# Side-chain changes in a minibinder against an ABM domain-containing protein

The target was an ABM domain-containing protein from Mycobacteriales.

Target sequence: MIAVIAEVRVKDGAESDFVAVVEALSRRVHEHEPGNLMYRLTRSPSETRQYKFIELYADGAALRAHGESPHFRASLDSMEGLLDGAPRIEYLDVVHLGE

Starting binder sequence: MTNKELLEYAKENFEEMQEGARKFGFVDAVKFIIFVYIKIYEFKENGEELDEEELEYIREGMKKYLQ

Predicted complex (target, then binder):
Amino acid sequence: MIAVIAEVRVKDGAESDFVAVVEALSRRVHEHEPGNLMYRLTRSPSETRQYKFIELYADGAALRAHGESPHFRASLDSMEGLLDGAPRIEYLDVVHLGE
Amino acid sequence: MTNKELLEYAKENFEEMQEGARKFGFVDAVKFIIFVYIKIYEFKENGEELDEEELEYIREGMKKYLQ
């Protein structure tokens, strides 16, 4: 299981357009990516242009399906004009906290 | 450079590549970073080797983003 935290800074005044792009993306992830276990957009309460995607994927094949998907690639094109710089992406192995 | 050596170098410089990518187009940089991570993961988990096209893609991107 792989976790992804993708941090972005949204341009001033672009927040509504950005959220609309992500809403469409999230819907397609839910519809087309059975290996995605979570896809959430979050926003810092103190830095209101700072957003984080919080994502979970079952395995590397699920992450590959996301990265290669037409809906993800189209969303990158849609976001390009809405962000202050490139995102910062962190990939995390999920630690099993069982017995 | 072997597949293993290339992927290990990319892994060690992963954060630096993302910082370098800030100088270039958002779309291509994000696609590259995701691709590199997937290949690091697949090599680690399954020993999956890069083909020649994939090797060239990673080499060119690291050259671009690491200066």

All structures and effects on binding described here were computed, and none was tested by experiment.

## E15K + Q18E + Y41E

E15K + Q18E + Y41E weakened predicted binding. In the starting binder, Glu15 formed a salt bridge with the target's Arg88, Gln18 hydrogen-bonded to the backbone of target Ile89, and Tyr41 rested against target Ile2 and Gly60.

The variant could not be placed reliably on the target, so its new contacts were unknown. Reversing the charge opposite an arginine and replacing an aromatic ring with an acid were both plausible costs. The starting design remained the running best.

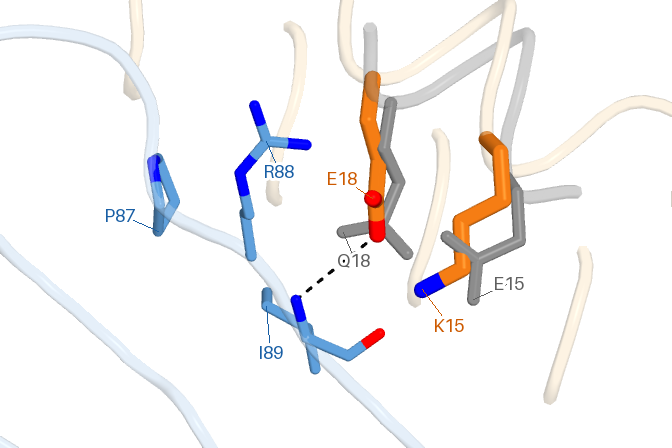
Q18E and E15K near target Pro87, Arg88 and Ile89, with old side chains in gray, new ones in orange and target residues in blue. In every panel, a dashed line is a polar contact in that particular model; some don't hold up in repeat predictions, and the text doesn't count them.

## F14L + Q18E + I34F

With F14L + Q18E + I34F, the modeled complex weakened. Binder Phe14 had touched target Tyr91, and binder Ile34 had touched target Phe72. Again, no dependable arrangement emerged.

Glutamate lacks the amide hydrogens that glutamine can donate to a backbone carbonyl, and a rigid ring at binder position 34 may have fitted poorly. Neither idea was tested separately, and the changes were dropped.

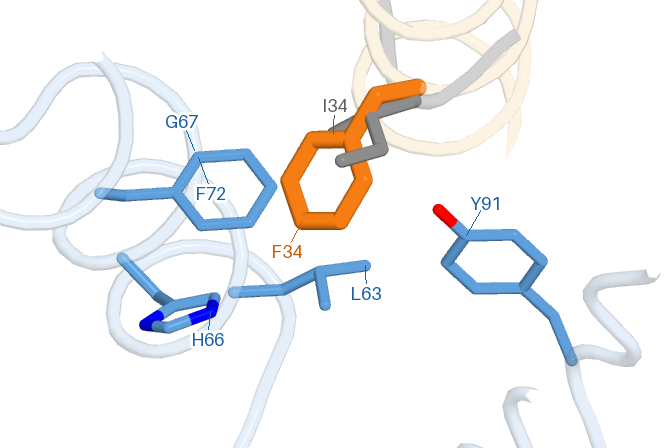
I34F among target Leu63, His66, Gly67, Phe72 and Tyr91.

## Q18E + V30L + Y41D

In the predictions, Q18E + V30L + Y41D appeared to compromise binding severely. Binder Val30 had nestled against target Leu76 and Pro87, but the variant's placement was too uncertain to show how leucine fitted.

Acids replaced binder Gln18 and Tyr41 at the same time. Q18E had featured in every loss so far, which made it suspect, though it always had company. The starting design stood.

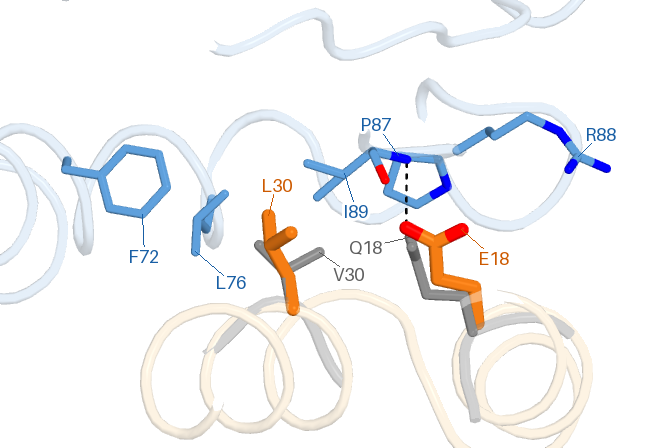
V30L and Q18E with target Phe72, Leu76, Pro87, Arg88 and Ile89.

## K39G

For K39G, predicted affinity came out about level. Binder Lys39 had sat near the target's Arg64, another positive charge, whereas glycine made no lasting contact. Removing that repulsion might have helped, but the salt bridge from binder Glu42 to the same arginine also vanished. These effects and a few new contacts elsewhere may have canceled out. The change was not kept.

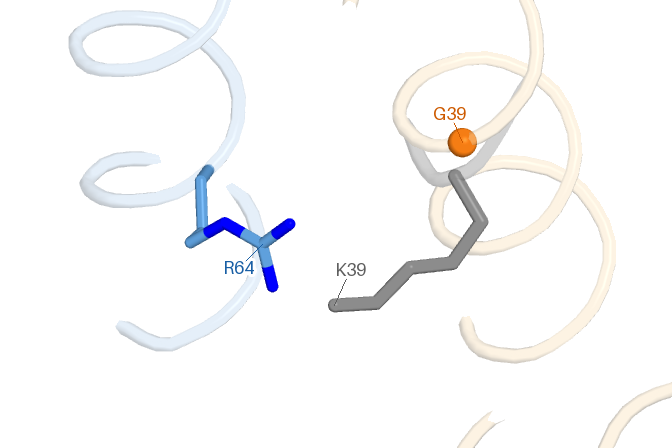
K39G beside target Arg64.

## V27K + K31I

Swapping in V27K + K31I gave a stronger predicted binder. Binder Val27 had touched target Leu76 and Glu80. The new lysine lay along target Arg73, Leu76 and Asp77, forming a salt bridge with the aspartate. At binder position 31, isoleucine kept the contact with target Arg73 without lysine's like charge.

In effect, a positive charge moved one helical turn to where it had an acidic partner, a likely reason for the gain. Neither change was tried alone, and both entered the running best.

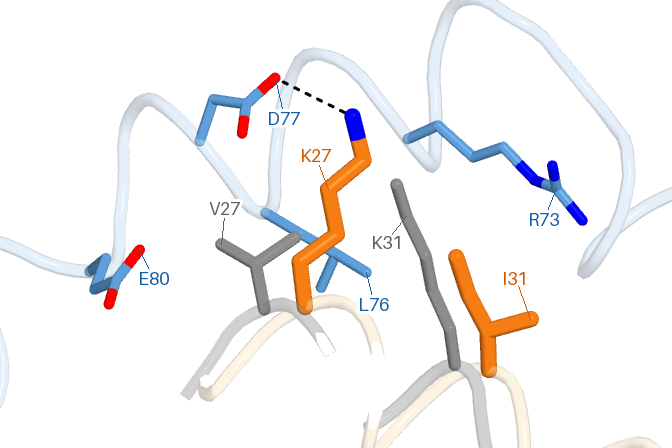
V27K and K31I facing target Arg73, Leu76, Asp77 and Glu80.

## I34Q

In silico, I34Q left affinity essentially unaltered. In the running best, binder Ile34 contacted target Leu63, Gly67 and Phe72. Glutamine touched target Leu63 and Tyr91 and hydrogen-bonded to the Gly67 backbone. A polar group must shed water to enter an interface, so the new bond may only have repaid that cost. Isoleucine stayed.

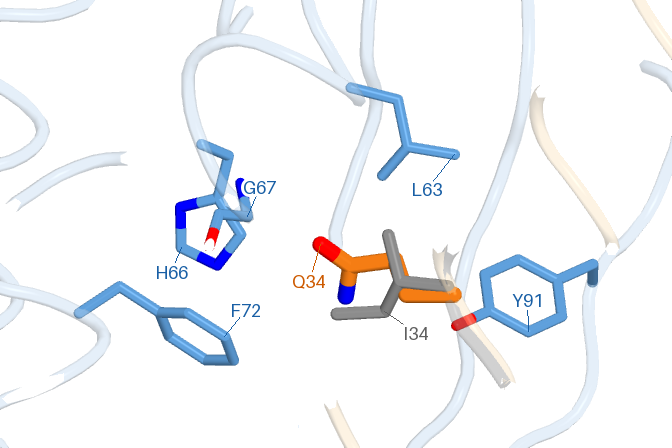
I34Q among target Leu63, His66, Gly67, Phe72 and Tyr91.

## D28E + I34Q + N46E

D28E + I34Q + N46E had no appreciable effect on predicted binding. Binder positions 28 and 46 made no persistent contact with the target before or after. Gln34 traded isoleucine's contacts for target Tyr91, this time without the backbone hydrogen bond, suggesting that the bond was easily lost. Nothing was carried forward.

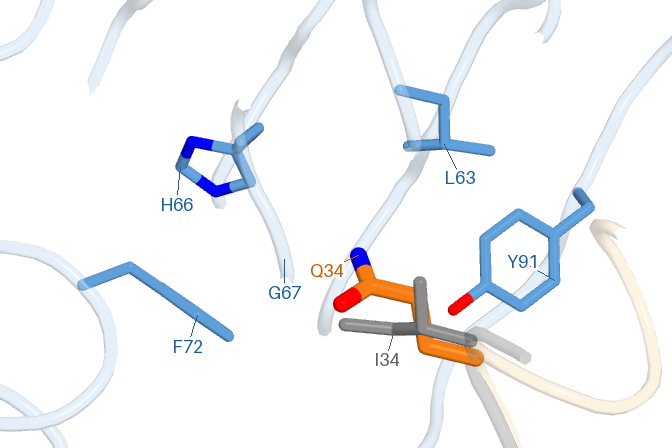
I34Q with target Leu63, Gly67, Phe72 and Tyr91.

## N3S + I34Q

With N3S + I34Q, the modeled complex held about as well as before. Neither asparagine nor serine at binder position 3 engaged the target. Binder Gln34 again leaned on target Tyr91, while binder Val30 lost touch with target Phe72. Glutamine seemed tolerated without offering an advantage, and the running best was unchanged.

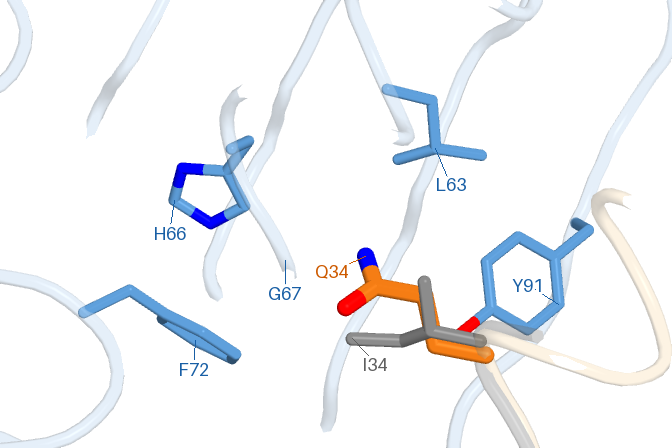
I34Q near target His66, Gly67, Phe72 and Tyr91.

## I31H + I34V + Y37F

By computation, I31H + I34V + Y37F appeared to damage binding badly. Binder Tyr37 had contacted target Ile2, Leu63 and Tyr91 and hydrogen-bonded to Asp93.

Phenylalanine lacked the hydroxyl for that bond, valine shortened the binder's reach at position 34, and histidine replaced the isoleucine that had met target Arg73. Any of these could have mattered, and there was no trustworthy structure to distinguish them. All were discarded.

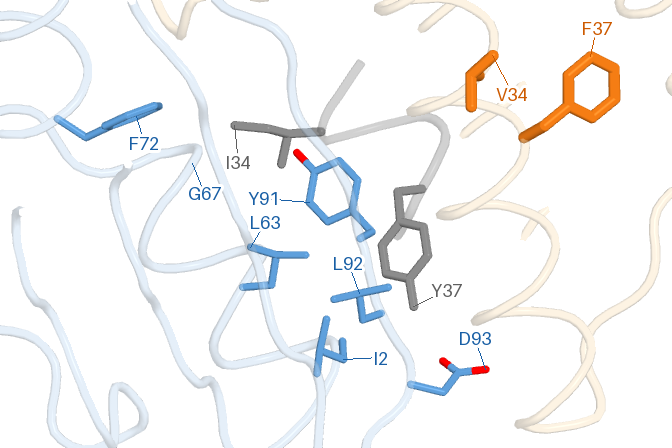
Y37F and I34V, with the variant laid onto the earlier design's pose, near target Ile2, Leu63, Phe72, Tyr91 and Asp93.

## Q18N + F26N

Predicted affinity was roughly flat for Q18N + F26N. Binder Asn18 preserved the hydrogen bond to the backbone of target Ile89. Binder Phe26 had covered target Leu76, Glu80, Leu83, Ala86 and Pro87, and asparagine gave up that whole patch.

Meanwhile, binder Arg22 reached target Pro87, and binder Glu19 replaced Glu15 as the partner of target Arg88. Perhaps these adjustments compensated, or the ring was worth less than its footprint suggested. The variant was not adopted.

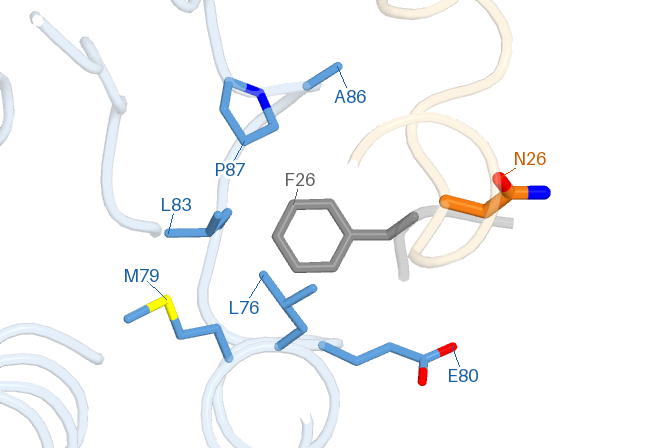
F26N with target Leu76, Met79, Glu80, Leu83, Ala86 and Pro87.

## F14V + F26E + E42Y

Introducing F14V + F26E + E42Y left a far weaker predicted binder, whose position on the target was unresolved. The changes removed the ring that met target Tyr91, put an acid where binder Phe26 had faced a largely nonpolar patch, and eliminated the salt-bridge partner of target Arg64.

Repulsion from target Glu80 at that patch and loss of the bridge were both reasonable suspects. The running best stayed as it was.

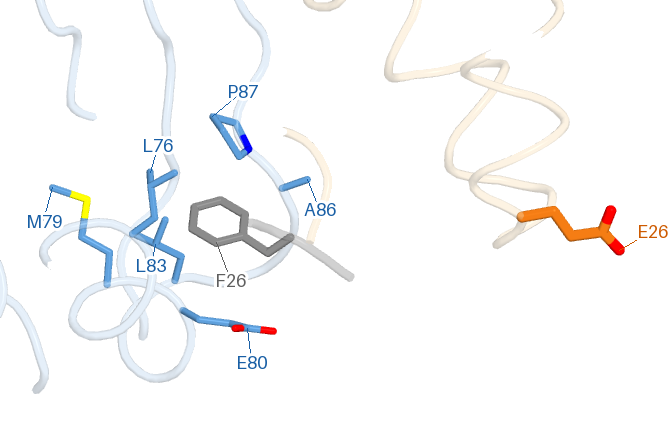
F26E, with the variant laid onto the earlier design's pose, near target Leu76, Glu80, Leu83 and Pro87.

## F26L + I34Q + F43Y

In silico, F26L + I34Q + F43Y raised affinity. Of phenylalanine's former partners, binder Leu26 retained target Leu76 and Pro87. Binder Gln34 hydrogen-bonded to the backbone of target Gly67, and position 43 stayed out of steady contact. Binder Arg22 also gained a hydrogen bond to the backbone of target Pro87.

Since I34Q alone had been neutral, the gain probably involved the other changes or the combination. All three joined the running best.

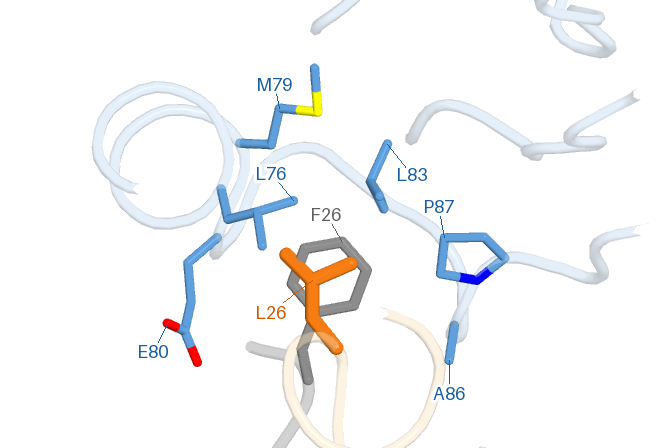
F26L with target Leu76, Met79, Glu80, Leu83, Ala86 and Pro87.

## L26F + I31S

L26F + I31S weakened predicted binding. Binder Phe26 recovered its broad footprint, but Ser31 lost the contacts that isoleucine had made with target Arg73 and Leu76. The hydrogen bond from binder Gln34 to target Gly67 also disappeared.

Serine may have been too short and polar for its site, although the restored ring could have shared the blame. Leu26 and Ile31 remained in the binder.

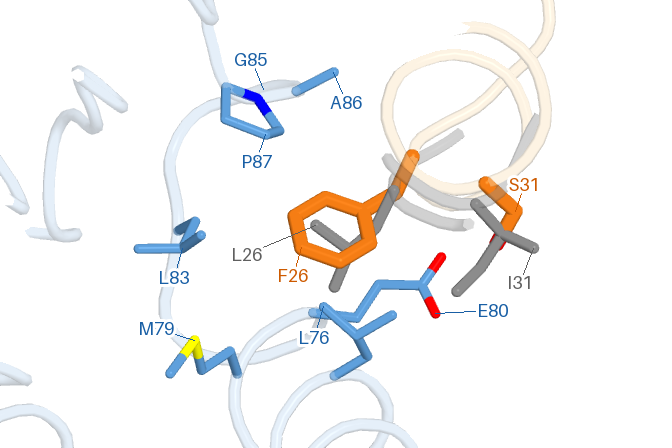
L26F and I31S with target Leu76, Met79, Glu80, Leu83 and Pro87.

## F14V

Owing to F14V, the modeled complex strengthened. Binder Phe14 had touched target Tyr91, while valine made no regular contact. Elsewhere, binder Lys27 regained target Arg73 and Leu76, the bridge to target Arg88 switched from binder Glu19 to Glu15, and binder Arg22 lost its hydrogen bonds to the target backbone.

These mixed shifts did not clearly explain the gain. F14V entered the running best, showing that a change from a losing combination could help alone in another background.

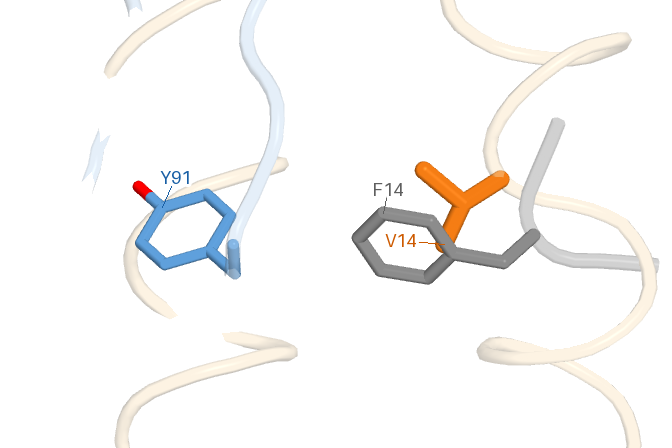
F14V beside target Tyr91.

## E45T

In the predictions, E45T appeared to undermine binding severely. Binder Glu45 had lain against target Asp59 and hydrogen-bonded to the backbone of Gly60, where a target helix begins. Threonine made neither contact.

Backbone NH groups at the start of a helix are good partners for a carboxylate, so glutamate probably provided a cap that the shorter, neutral threonine could not. Glu45 was retained.

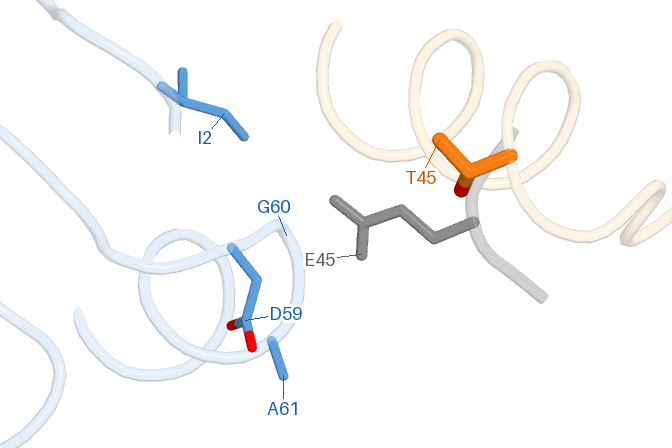
E45T near target Ile2, Asp59, Gly60 and Ala61.

## I31Q + Y41M

Computed affinity fell sharply with I31Q + Y41M. Binder Gln31 only grazed target Arg73 and Leu76, isoleucine's former partners. Binder Met41 still met target Ile2 but lost tyrosine's contact with Leu63 and its hydrogen bond to Asp93.

Binder Glu45, though unchanged, also let go of target Asp59 and Gly60, echoing the previous variant. Part of the damage may therefore have been indirect. Neither change was kept.

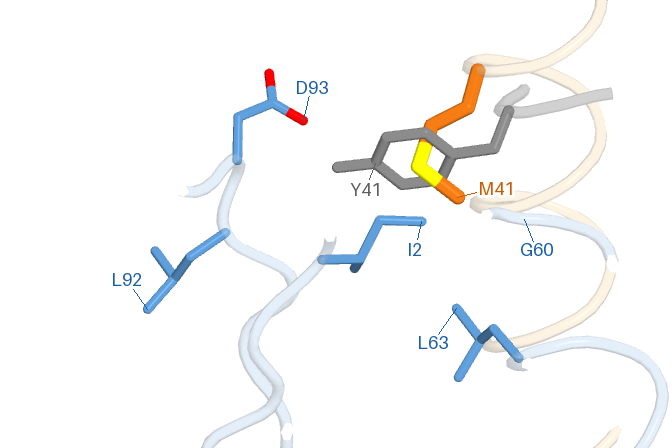
Y41M with target Ile2, Gly60, Leu63, Leu92 and Asp93.

## Q34M

Swapping in Q34M produced a stronger predicted binder. In the running best, binder Gln34 rested against target Phe72. Methionine kept that contact and added target His66 and Tyr91, although binder Val30 slipped away from the phenylalanine.

A flexible, nonpolar side chain likely suited this aromatic cluster, offering glutamine's reach without the cost of burying an amide. This variant became the running best.

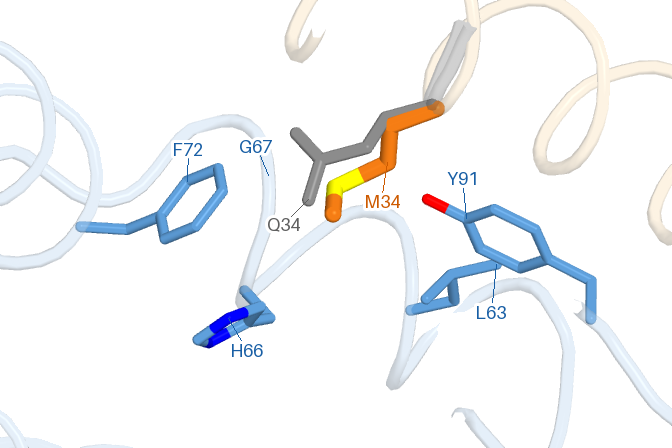
Q34M among target Leu63, His66, Gly67, Phe72 and Tyr91.

## F35Y + K39D + E42W

In silico, F35Y + K39D + E42W lowered affinity. Binder Phe35 had only brushed target Arg64, whereas Tyr35 hydrogen-bonded to target Glu68. Binder Asp39 turned a like-charge pairing with target Arg64 into a salt bridge.

However, binder Trp42 lost glutamate's bridge to that arginine and found no replacement, and binder Leu26 lost a backbone hydrogen bond to target Glu80. The losses apparently outweighed the attractive new contacts, and the variant was set aside.

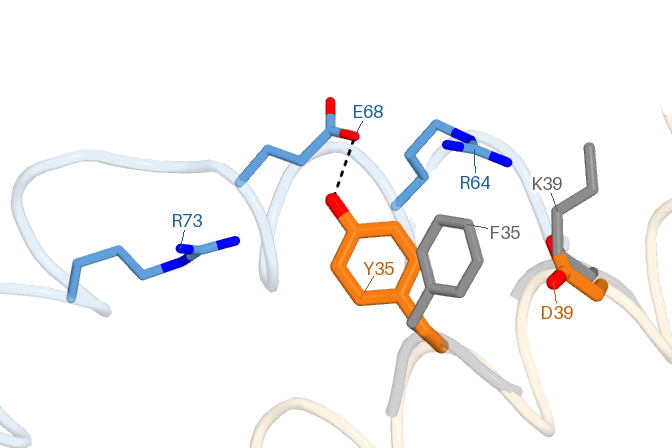
F35Y and K39D with target Arg64, Glu68 and Arg73.

## I38E

I38E weakened predicted binding. Like isoleucine, binder Glu38 lay against target Leu63 and Arg64, but it brought a negative charge close to target Glu68 and formed no salt bridge with the arginine. Binder Met34 also lost contact with target Tyr91. Repulsion and partial burial of a charge were the likely costs, and isoleucine stayed.

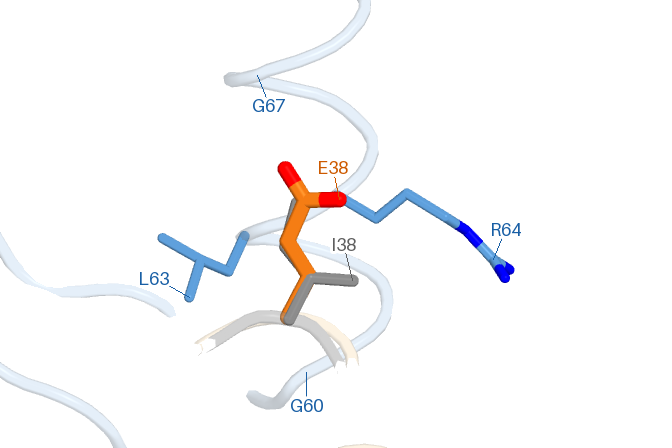
I38E near target Gly60, Leu63, Arg64 and Gly67.

## The final design

The best design overall carried F14V + F26L + V27K + K31I + I34M + F43Y, with position 34 having passed through glutamine. It was predicted to bind far better than the start, and its interface was modeled with confidence.

Final binder sequence: MTNKELLEYAKENVEEMQEGARKFGLKDAVIFIMFVYIKIYEYKENGEELDEEELEYIREGMKKYLQ

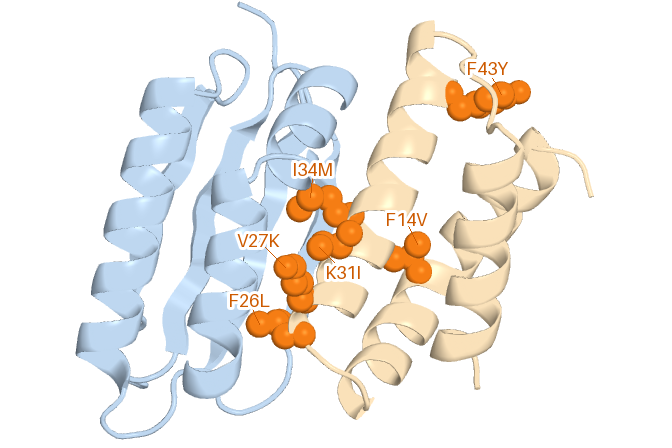
The whole final complex, with the target in pale blue, the binder in pale orange and side chains that differ from the start as orange spheres.

## What this target wants from a binder

The predictions favored a nonpolar stripe along the binder's second helix. Leu26 lay by target Met79 and Pro87, Val30 by target Leu76 and Ile89, Ile31 by target Arg73 and Leu76, Met34 among target His66, Phe72 and Tyr91, and Ile38 by target Leu63 and Arg64. Single changes supported methionine at 34 and isoleucine at 38, while the other preferences came from combinations.

Around that stripe, the favored designs had well-matched polar partners. Binder Lys27 paired with target Asp77, binder Glu42 and Glu54 with target Arg64, and binder Tyr41 and Lys44 with target Asp93. The binder also kept Tyr37 against target Tyr91 and an amide at position 18 for the backbone of target Ile89. The clearest polar preference was for binder Glu45, which reached the backbone of target Gly60. At binder position 14, valine fared better than phenylalanine despite its lack of steady contact.

The predictions disfavored glutamate at binder position 38 and threonine at 45. With less certainty, because the changes came in groups, they also argued against acids at 18, 26 or 41, polar residues at 31, loss of the tyrosines at 37 or 41, and aromatic replacements for Glu42.